# Side-chain changes in a minibinder against a Harpellales MULE transposase domain-containing protein

The target is a MULE transposase domain-containing protein from Harpellales, possibly a single domain of it.

Target sequence: MFESVCNEMKILTNDKSTYIVDYFSKFGNIKALITLKCMLSNISSAKSLHLDSTFKIDKANYPVIVAGVSDINRYFIHMALAVVSLDNKHSYAWLLETMLKELQNFNLLFNIKNIVADGAQQISNAIKKVLPLASRTNC

Starting minibinder: SEEAREKIKRLINEPNNVLKVHVKVYPDGYDQDFVLVRLESSGDVVLARKELVIPRYFATEREVKLIILLIAFALGAESEDKVEIEFEDQ

This is the structural model for those sequences.
């Protein structure tokens, strides 16, 4: 069921169609990255990437991570949405790696210098692994 | 916690329980560009206390339904029968 929904959305039909970049489903652990190609293009011109776990249930479960970018005037633009069963460093690392791979597939520049997120250790560990040269701003 | 996650999974999958999702879609011509998603359970426990905001330009109504199913599966729902989606009129 999870895989069938992901496969239905994985087909890229045009720049304005929402699709699944990739998904992971093993041992009850699921991850999915959802975006639009035209929204991915916005990341290549942005300097800051925001990661926000806005869908909190009892502080222990964050099934949704919102990824967005900001321009020089600090206007926030939604770019991608990750659905994850586990809010841990592996899920954040997977999100970042999957996004970077898709940007490469489209020959889009990754020019992010700064990651804005809360100070949670799992996020810091993922950033250090995947983007060791980026700076961190806590929100 | 792992305990809270297992409790949520159990509640969603109880025979007479469903995860209720309320979706507010603002009409064209308003200055609001958001789809508001609120997750609830039937019974005594509210599963979600936050609203997910999805800009209208990000997803169509059909795509929002698919995203909600993915969220429900990430919470541990075992079938789409455990999810009820209600679009609210303005």
């Amino acid at each position: 069921m999870f895989e069938s929904v992901c496969n239905e959305m994985k087909i890229l039909t045009n720049d304005k169609s929402t699709y699944i970049v990739d998904y992971f489903s093993k041992f009850g652990n699921i991850k999915a990255l959802i975006t639009l190609k035209c929204m991915l293009s916005n990341i290549s011109s942005a300097k800051s990437l925001h990661l926000d776990s806005t869908f909190k249930i009892d502080k222990a479960n964050y099934p949704v991570i919102v990824a967005g970018v900001s321009d020089i005037n600090r206007y926030f633009i939604h770019m991608a949405l990750a659905v994850v069963s586990l809010d841990n460093k592996h899920s954040y690392a997977w999100l970042l790696e999957t996004m970077l791979k898709e940007l490469q597939n489209f020959n889009l520049l990754f020019n992010i210098k700064n990651i804005v997120a809360d100070g949670a250790q799992q996020i810091s560990n993922a950033i250090k692994k995947v983007l060791p040269l980026a700076s961190r701003t806590n929100c | 916690s792992e305990e809270a996650r297992e409790k949520i999974k159990r509640l969603i999958n109880e025979p007479n329980n469903v995860l209720k999702v309320h979706v507010k879609v603002y009409p064209d011509g308003y200055d609001q560009d958001f789809v508001l998603v609120r997750l609830e359970s039937s019974g005594d426990v509210v599963l979600a206390r936050k609203e997910l905001v999805i800009p209208r330009y990000f997803a169509t109504e059909r795509e929002v339904k698919l995203i909600i199913l993915l969220i429900a599966f990430a919470l541990g729902a075992e079938s789409e029968d455990k999810v009820e989606i209600e679009f609210e009129d303005q």

All structures and all shifts in binding described here were predicted by computation, and none was checked by measurement.

## The binder's loops and third strand

S79V left predicted binding essentially unchanged. The binder's loop serine had only grazed target M1, and valine made no lasting contact, so there was probably little at stake. The starting design remained the parent, the best design so far and the basis for the next variant.

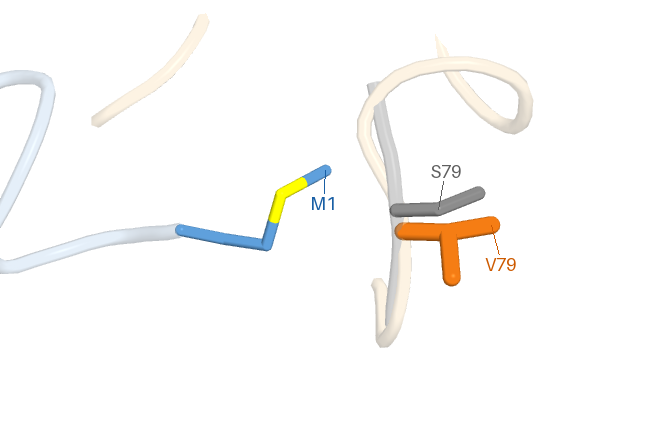
S79V near target M1, with the old side chain in gray, the new one in orange and target residues in blue. Here and below, any dashes link polar atoms that lie close in one sampled model; the description keeps to bonds found in a majority of the models.

L52K is expected to reduce affinity sharply. In the binder's third strand, leucine had rested against target F55. Lysine instead formed a salt bridge with target D52 and touched T54. The binder shifted, losing the contact of its L39 with target F55 and the backbone hydrogen bond from its F58 to target T18. The new charge pair apparently could not make up for the lost hydrophobic fit.

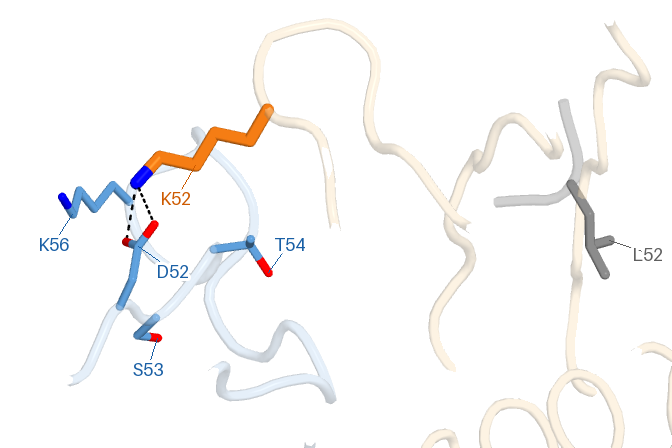
L52K with target D52, S53, T54 and K56, the old binder overlaid on the new pose.

With F58L+R62Y, predicted binding stayed about level. The binder's loop residue F58 had lain among target T18, I34, T35, L36, A80 and L81. Leucine kept only the L81 contact and the backbone hydrogen bond to T18. In the second helix, tyrosine replaced arginine's salt bridge to target E8 with a hydrogen bond and close packing. Either both changes were mild or one offset the other.

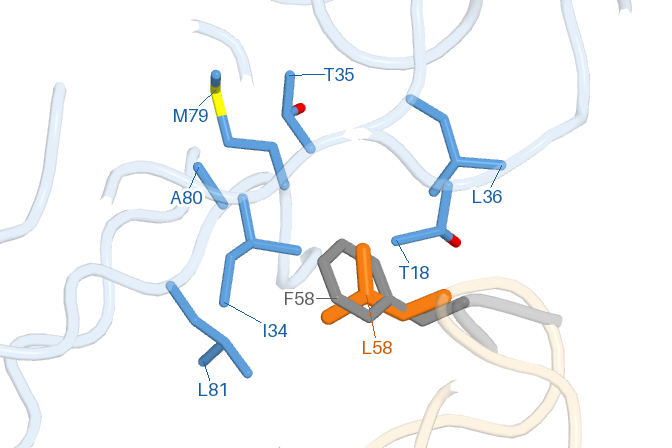
F58L among target T18, I34, T35, L36, M79, A80 and L81.

The modelled interaction got much weaker with P55G+E80Q. Binder P55 had sat against target H78 at the end of the third strand, while loop residue E80 only brushed target M1. The variant could not be placed reliably on the target. Trading rigid proline for flexible glycine may have loosened the approach to the F58 loop, although neither change was tried alone.

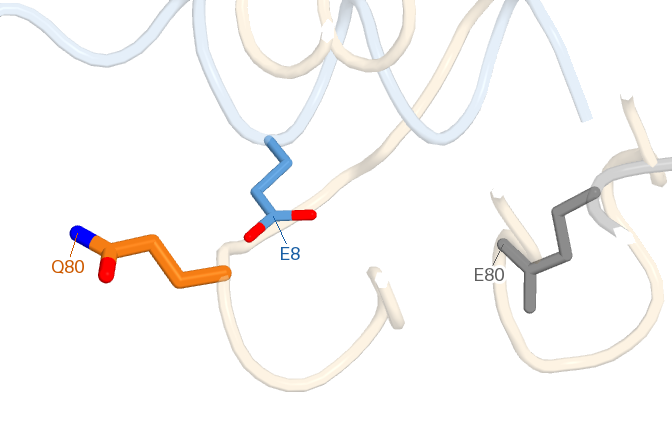
E80Q with target E8, the variant overlaid on the earlier design's pose.

## The second helix and nearby positions

L70Y made predicted binding far weaker. From the binder's second helix, leucine had nestled among target F2, V5, C6 and V83. Tyrosine kept these partners and also reached M9, I20 and I34, but binder L66 lost target V5 and E8, and binder I67 lost target I34. A bulky ring with a polar hydroxyl seems to suit this hydrophobic site poorly, gaining contacts at its neighbours' expense.

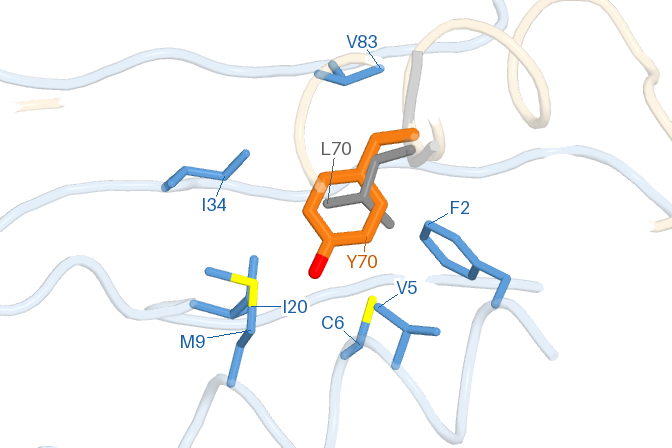
L70Y among target F2, V5, C6, M9, I20, I34 and V83.

Predicted binding was greatly reduced by L75K. Leucine, near the end of the same helix, had covered target I57 and P63. Lysine kept P63 but left I57 and hydrogen-bonded to the backbone of target A60 and N61. The pose moved, and binder L39, K50 and L52 lost their contacts with target F55 or K56. A charged tip probably needs polar partners that this nonpolar spot could not supply in the original pose.

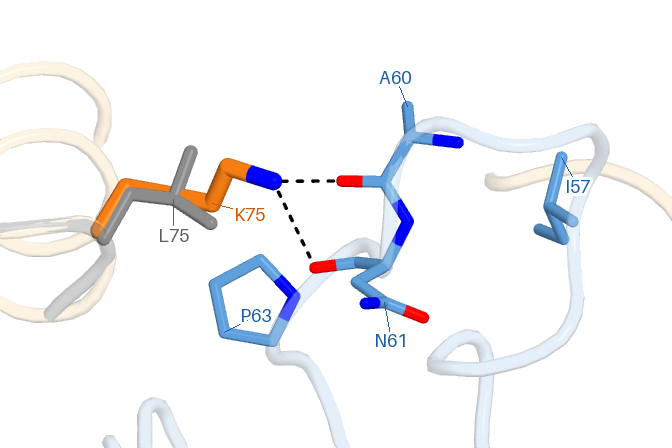
L75K with target I57, A60, N61 and P63.

L52D+L75Y is expected to reduce affinity heavily. It replaced the leucine facing target F55 with a charged residue and the one facing target I57 and P63 with a large aromatic. No dependable binding arrangement emerged. Both positions had already proved sensitive, so either change could have been responsible.

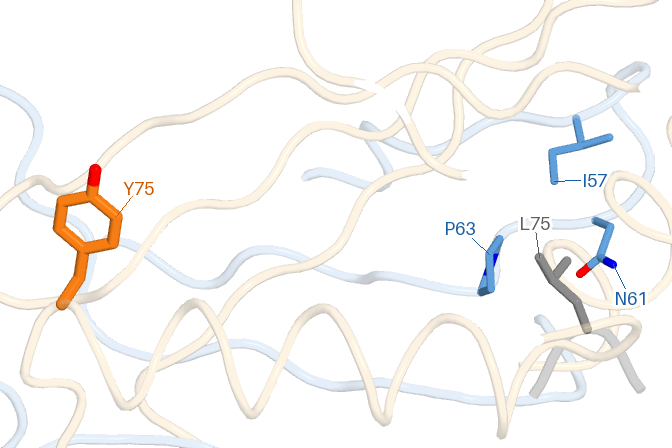
L75Y with target I57, N61 and P63, the variant overlaid on the earlier design's pose.

For A74Y+S79A, predicted binding was much weaker. The small helix residue A74 had fitted against target I30 and S85, whereas S79 lay at the fringe by target M1. The variant's position on the target was uncertain. Since position 79 had tolerated valine, crowding by tyrosine is the likelier cause, though the pair does not prove it.

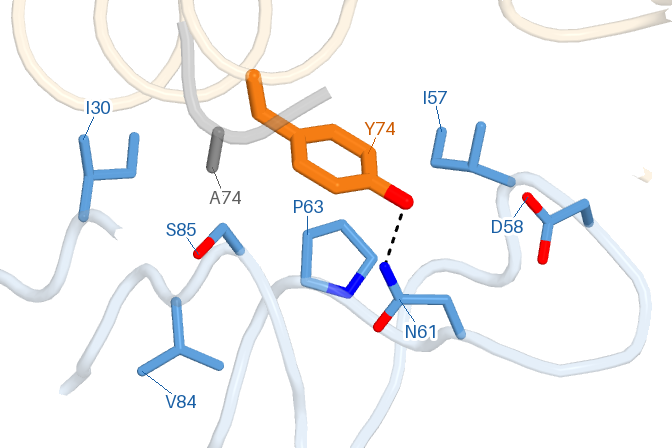
A74Y with target I30, I57, D58, N61, P63, V84 and S85.

F73L made no real difference to the modelled interaction. Leucine met target M1 and F2 just as phenylalanine had, and binder L39 picked up a contact with target I57. This part of the helix appears to need hydrophobic surface without requiring an aromatic ring.

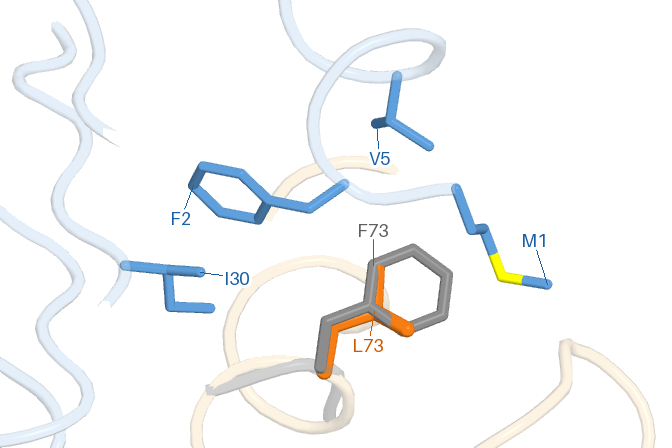
F73L beside target M1, F2, V5 and I30.

## The amino terminus, third strand and adjoining loop

Predicted binding held steady with S1T. The binder's first residue had skimmed target A60, and threonine found no consistent partner. Binder L39 also lost target F55, without evident cost. A conservative change at a chain end plausibly matters little.

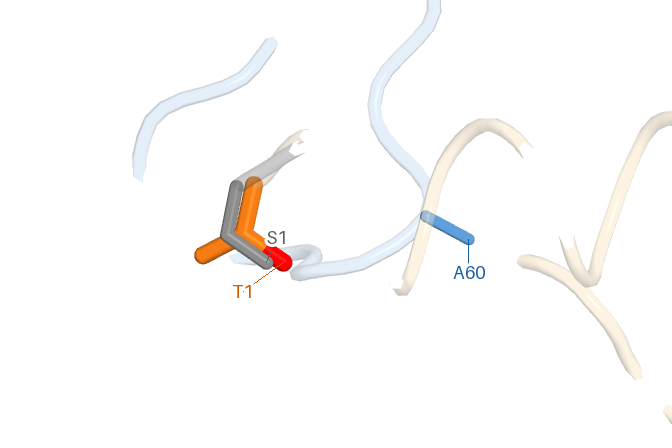
S1T near target A60.

L52F is expected to leave affinity about the same. Phenylalanine preserved the contact with target F55 and extended to V64, while binder V53 gained a backbone hydrogen bond to target H78. These additions brought no clear benefit. Set beside the lysine and aspartate variants, the result suggests that nonpolar character mattered more here than exact size.

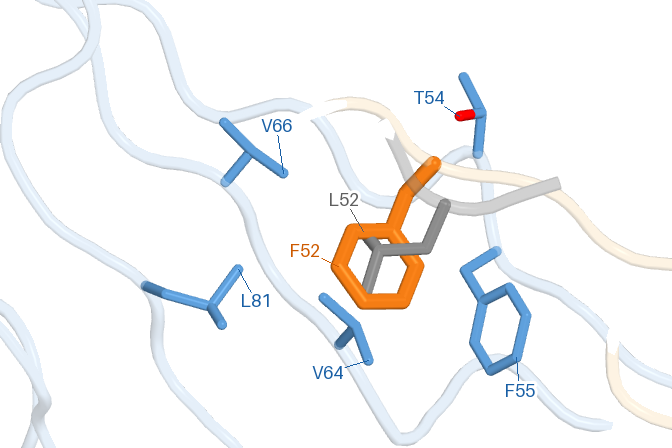
L52F with target T54, F55, V64, V66 and L81.

With Y57W, predicted binding was again unchanged. The larger ring in the binder's loop retained target M39 and also reached H78, but binder E63 lost its hydrogen bond to the backbone of target T18. The gain and the loss may have cancelled. The starting design was still the parent.

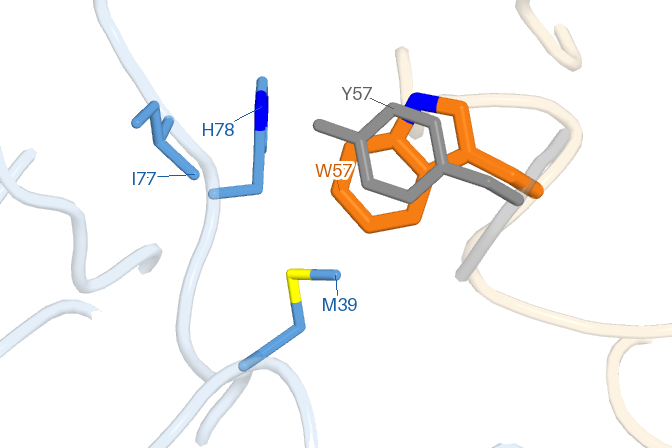
Y57W with target M39, I77 and H78.

## The target's first helix and its F55 loop

L66K improved predicted binding. In the binder's second helix, leucine had lain against target V5, E8 and M9. Lysine kept V5 and M9 and formed a salt bridge with E8, which binder R62 gave up. Binder Y57 also gained target I77, while binder K50 lost target K56. Lysine plausibly suits this mixed surface because its hydrocarbon stem covers nonpolar residues while its tip meets the acid. This variant became the parent.

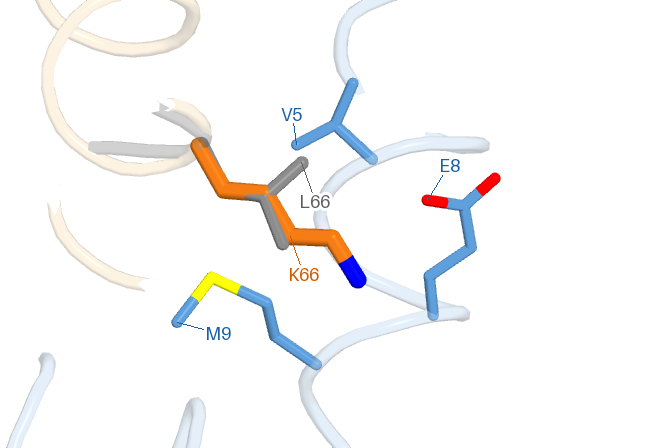
L66K against target V5, E8 and M9.

The modelled interaction got stronger when E40D was added. Neither glutamate nor aspartate in this binder loop held any steady contact with the target. Elsewhere, binder I8 gained target D58, and binder K50 came against target F55 and K56. The effect may have been indirect, since the residue's own contacts do not explain it. E40D was carried forward with L66K.

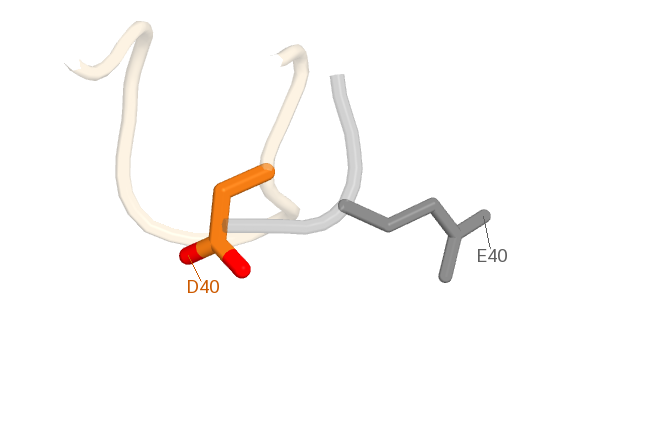
E40D with the old binder overlaid on the new pose and no target residue near enough to draw.

I8V+K66I left predicted binding comparable to the parent's. In the binder's first helix, valine touched target I57 where isoleucine had touched D58. At position 66, isoleucine kept target M9 but lost V5 and the salt bridge to E8, while binder R62 gained a hydrogen bond to the E8 backbone. The salt bridge therefore looked dispensable, at least in this combination, and may not be the whole reason lysine had helped. The parent was retained.

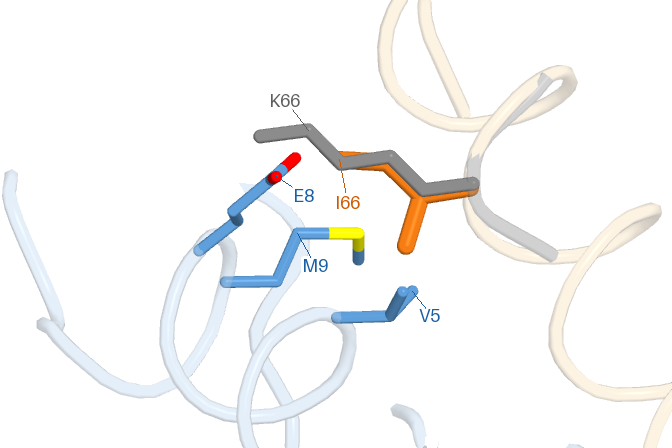
K66I beside target V5, E8 and M9.

F58Q+L75E is expected to reduce affinity severely. Glutamine preserved the backbone hydrogen bond to target T18 but lost phenylalanine's contacts with target I34, T35, L36, A80 and L81. Glutamate at position 75 kept target P63 and lost I57. Both changes put polar groups against largely hydrophobic surfaces, a likely cause of the decline, though their shares cannot be separated.

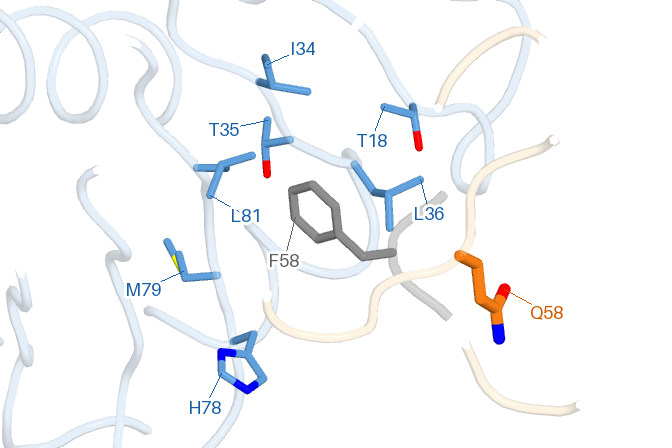
F58Q among target T18, I34, T35, L36, H78, M79 and L81.

Predicted binding was stronger with K50G+I54L. Both third-strand positions loosened their hold: glycine only skirted target F55 and K56, and leucine made glancing contact with target H78 and L81, where isoleucine had rested on L81. Binder L52 lost target F55 and V64, but in the second helix A74 gained target P63 and L75 gained target Y62. Trimming the strand may have let the helix settle more closely, although neither change can be credited alone. The pair joined L66K and E40D in the new parent.

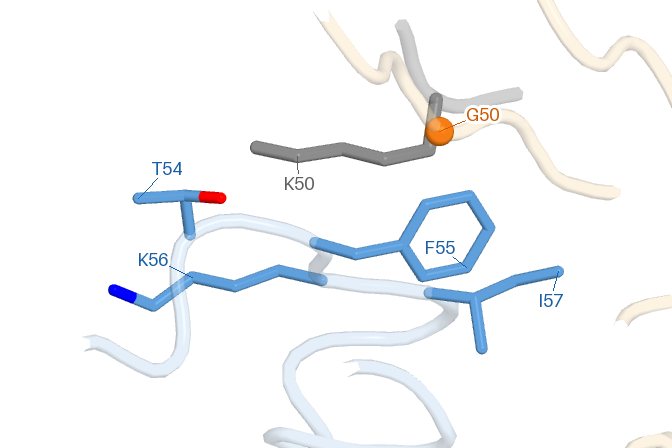
K50G near target T54, F55, K56 and I57.

## The strand's end at target H78

P55Q reduced predicted binding. Glutamine stayed against target H78 and added a hydrogen bond to its backbone. Farther away, however, binder R5 lost target Y62, I8 lost target I57, and A74 lost target P63. Proline's constraint on the backbone may have been worth more than the added bond.

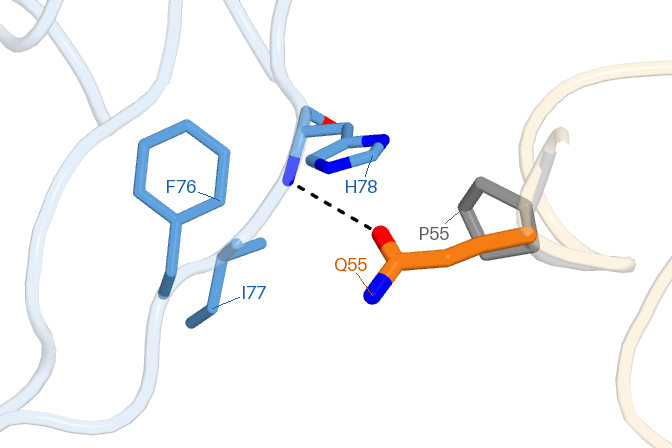
P55Q with target F76, I77 and H78.

With P55S+L75M, the modelled interaction got far weaker. Serine lost proline's contact with target H78, and methionine kept target I57 and P63 but not Y62. The binder's first helix also lost contacts with target D58 and Y62. The result fits a preference for proline at 55 and compact, branched leucine at 75, but isolates neither.

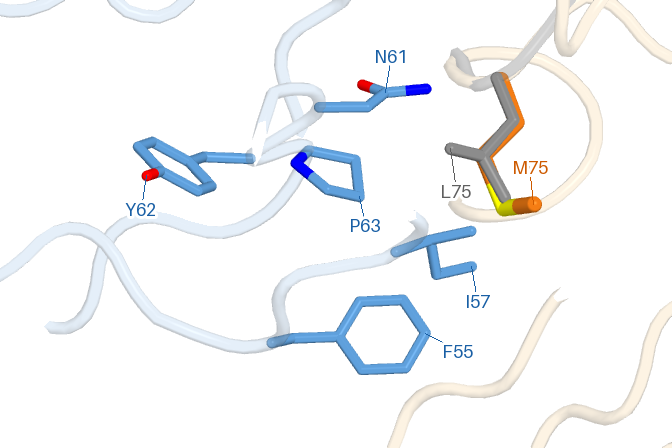
L75M with target F55, I57, N61, Y62 and P63.

## The interface as a whole

The best design carried E40D+K50G+I54L+L66K. Its predicted binding was far stronger than that of the starting design, and its interface was modelled with confidence.

Sequence of this design: SEEAREKIKRLINEPNNVLKVHVKVYPDGYDQDFVLVRLDSSGDVVLARGELVLPRYFATEREVKKIILLIAFALGAESEDKVEIEFEDQ

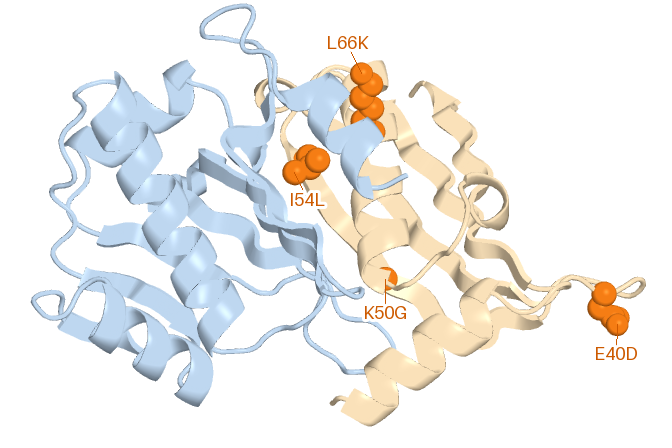
The whole final complex, with the target in pale blue, the binder in pale orange and the side chains that differ from the start as orange spheres.

The predictions favor a closely fitted, mostly hydrophobic second helix. Binder L70 met target F2 and V5, I67 met target I34, I71 met target P63, V64 and V83, and L75 met target I57, Y62 and P63. Leucine was preferred at 70 and 75, and a small residue looks safest at 74, against target I30 and P63. Position 73 accepted phenylalanine or leucine. At 66, beside target V5, E8 and M9, lysine was favored over leucine, while isoleucine was tolerated alongside I8V.

In the preceding strand and loop, the predictions favor proline at 55 against target H78, an aromatic at 57 by target M39, and a hydrophobic residue at 58 by target L81. The backbone of binder F58 and the side chain of E63 supplied hydrogen bonds to target T18. In the first helix, binder R5, K7 and I8 met target I57, D58, Y62 and L86 between them, with K7 pairing with D58. Aspartate at 40 and the combination of G50 and L54 were also favored, possibly through indirect effects.

The predictions argue against charge at binder positions 52 and 75, tyrosine at 70 and probably 74, and replacing proline at 55. An extra hydrogen bond, salt bridge or larger ring is not expected to enhance affinity if it disturbs the surrounding hydrophobic fit.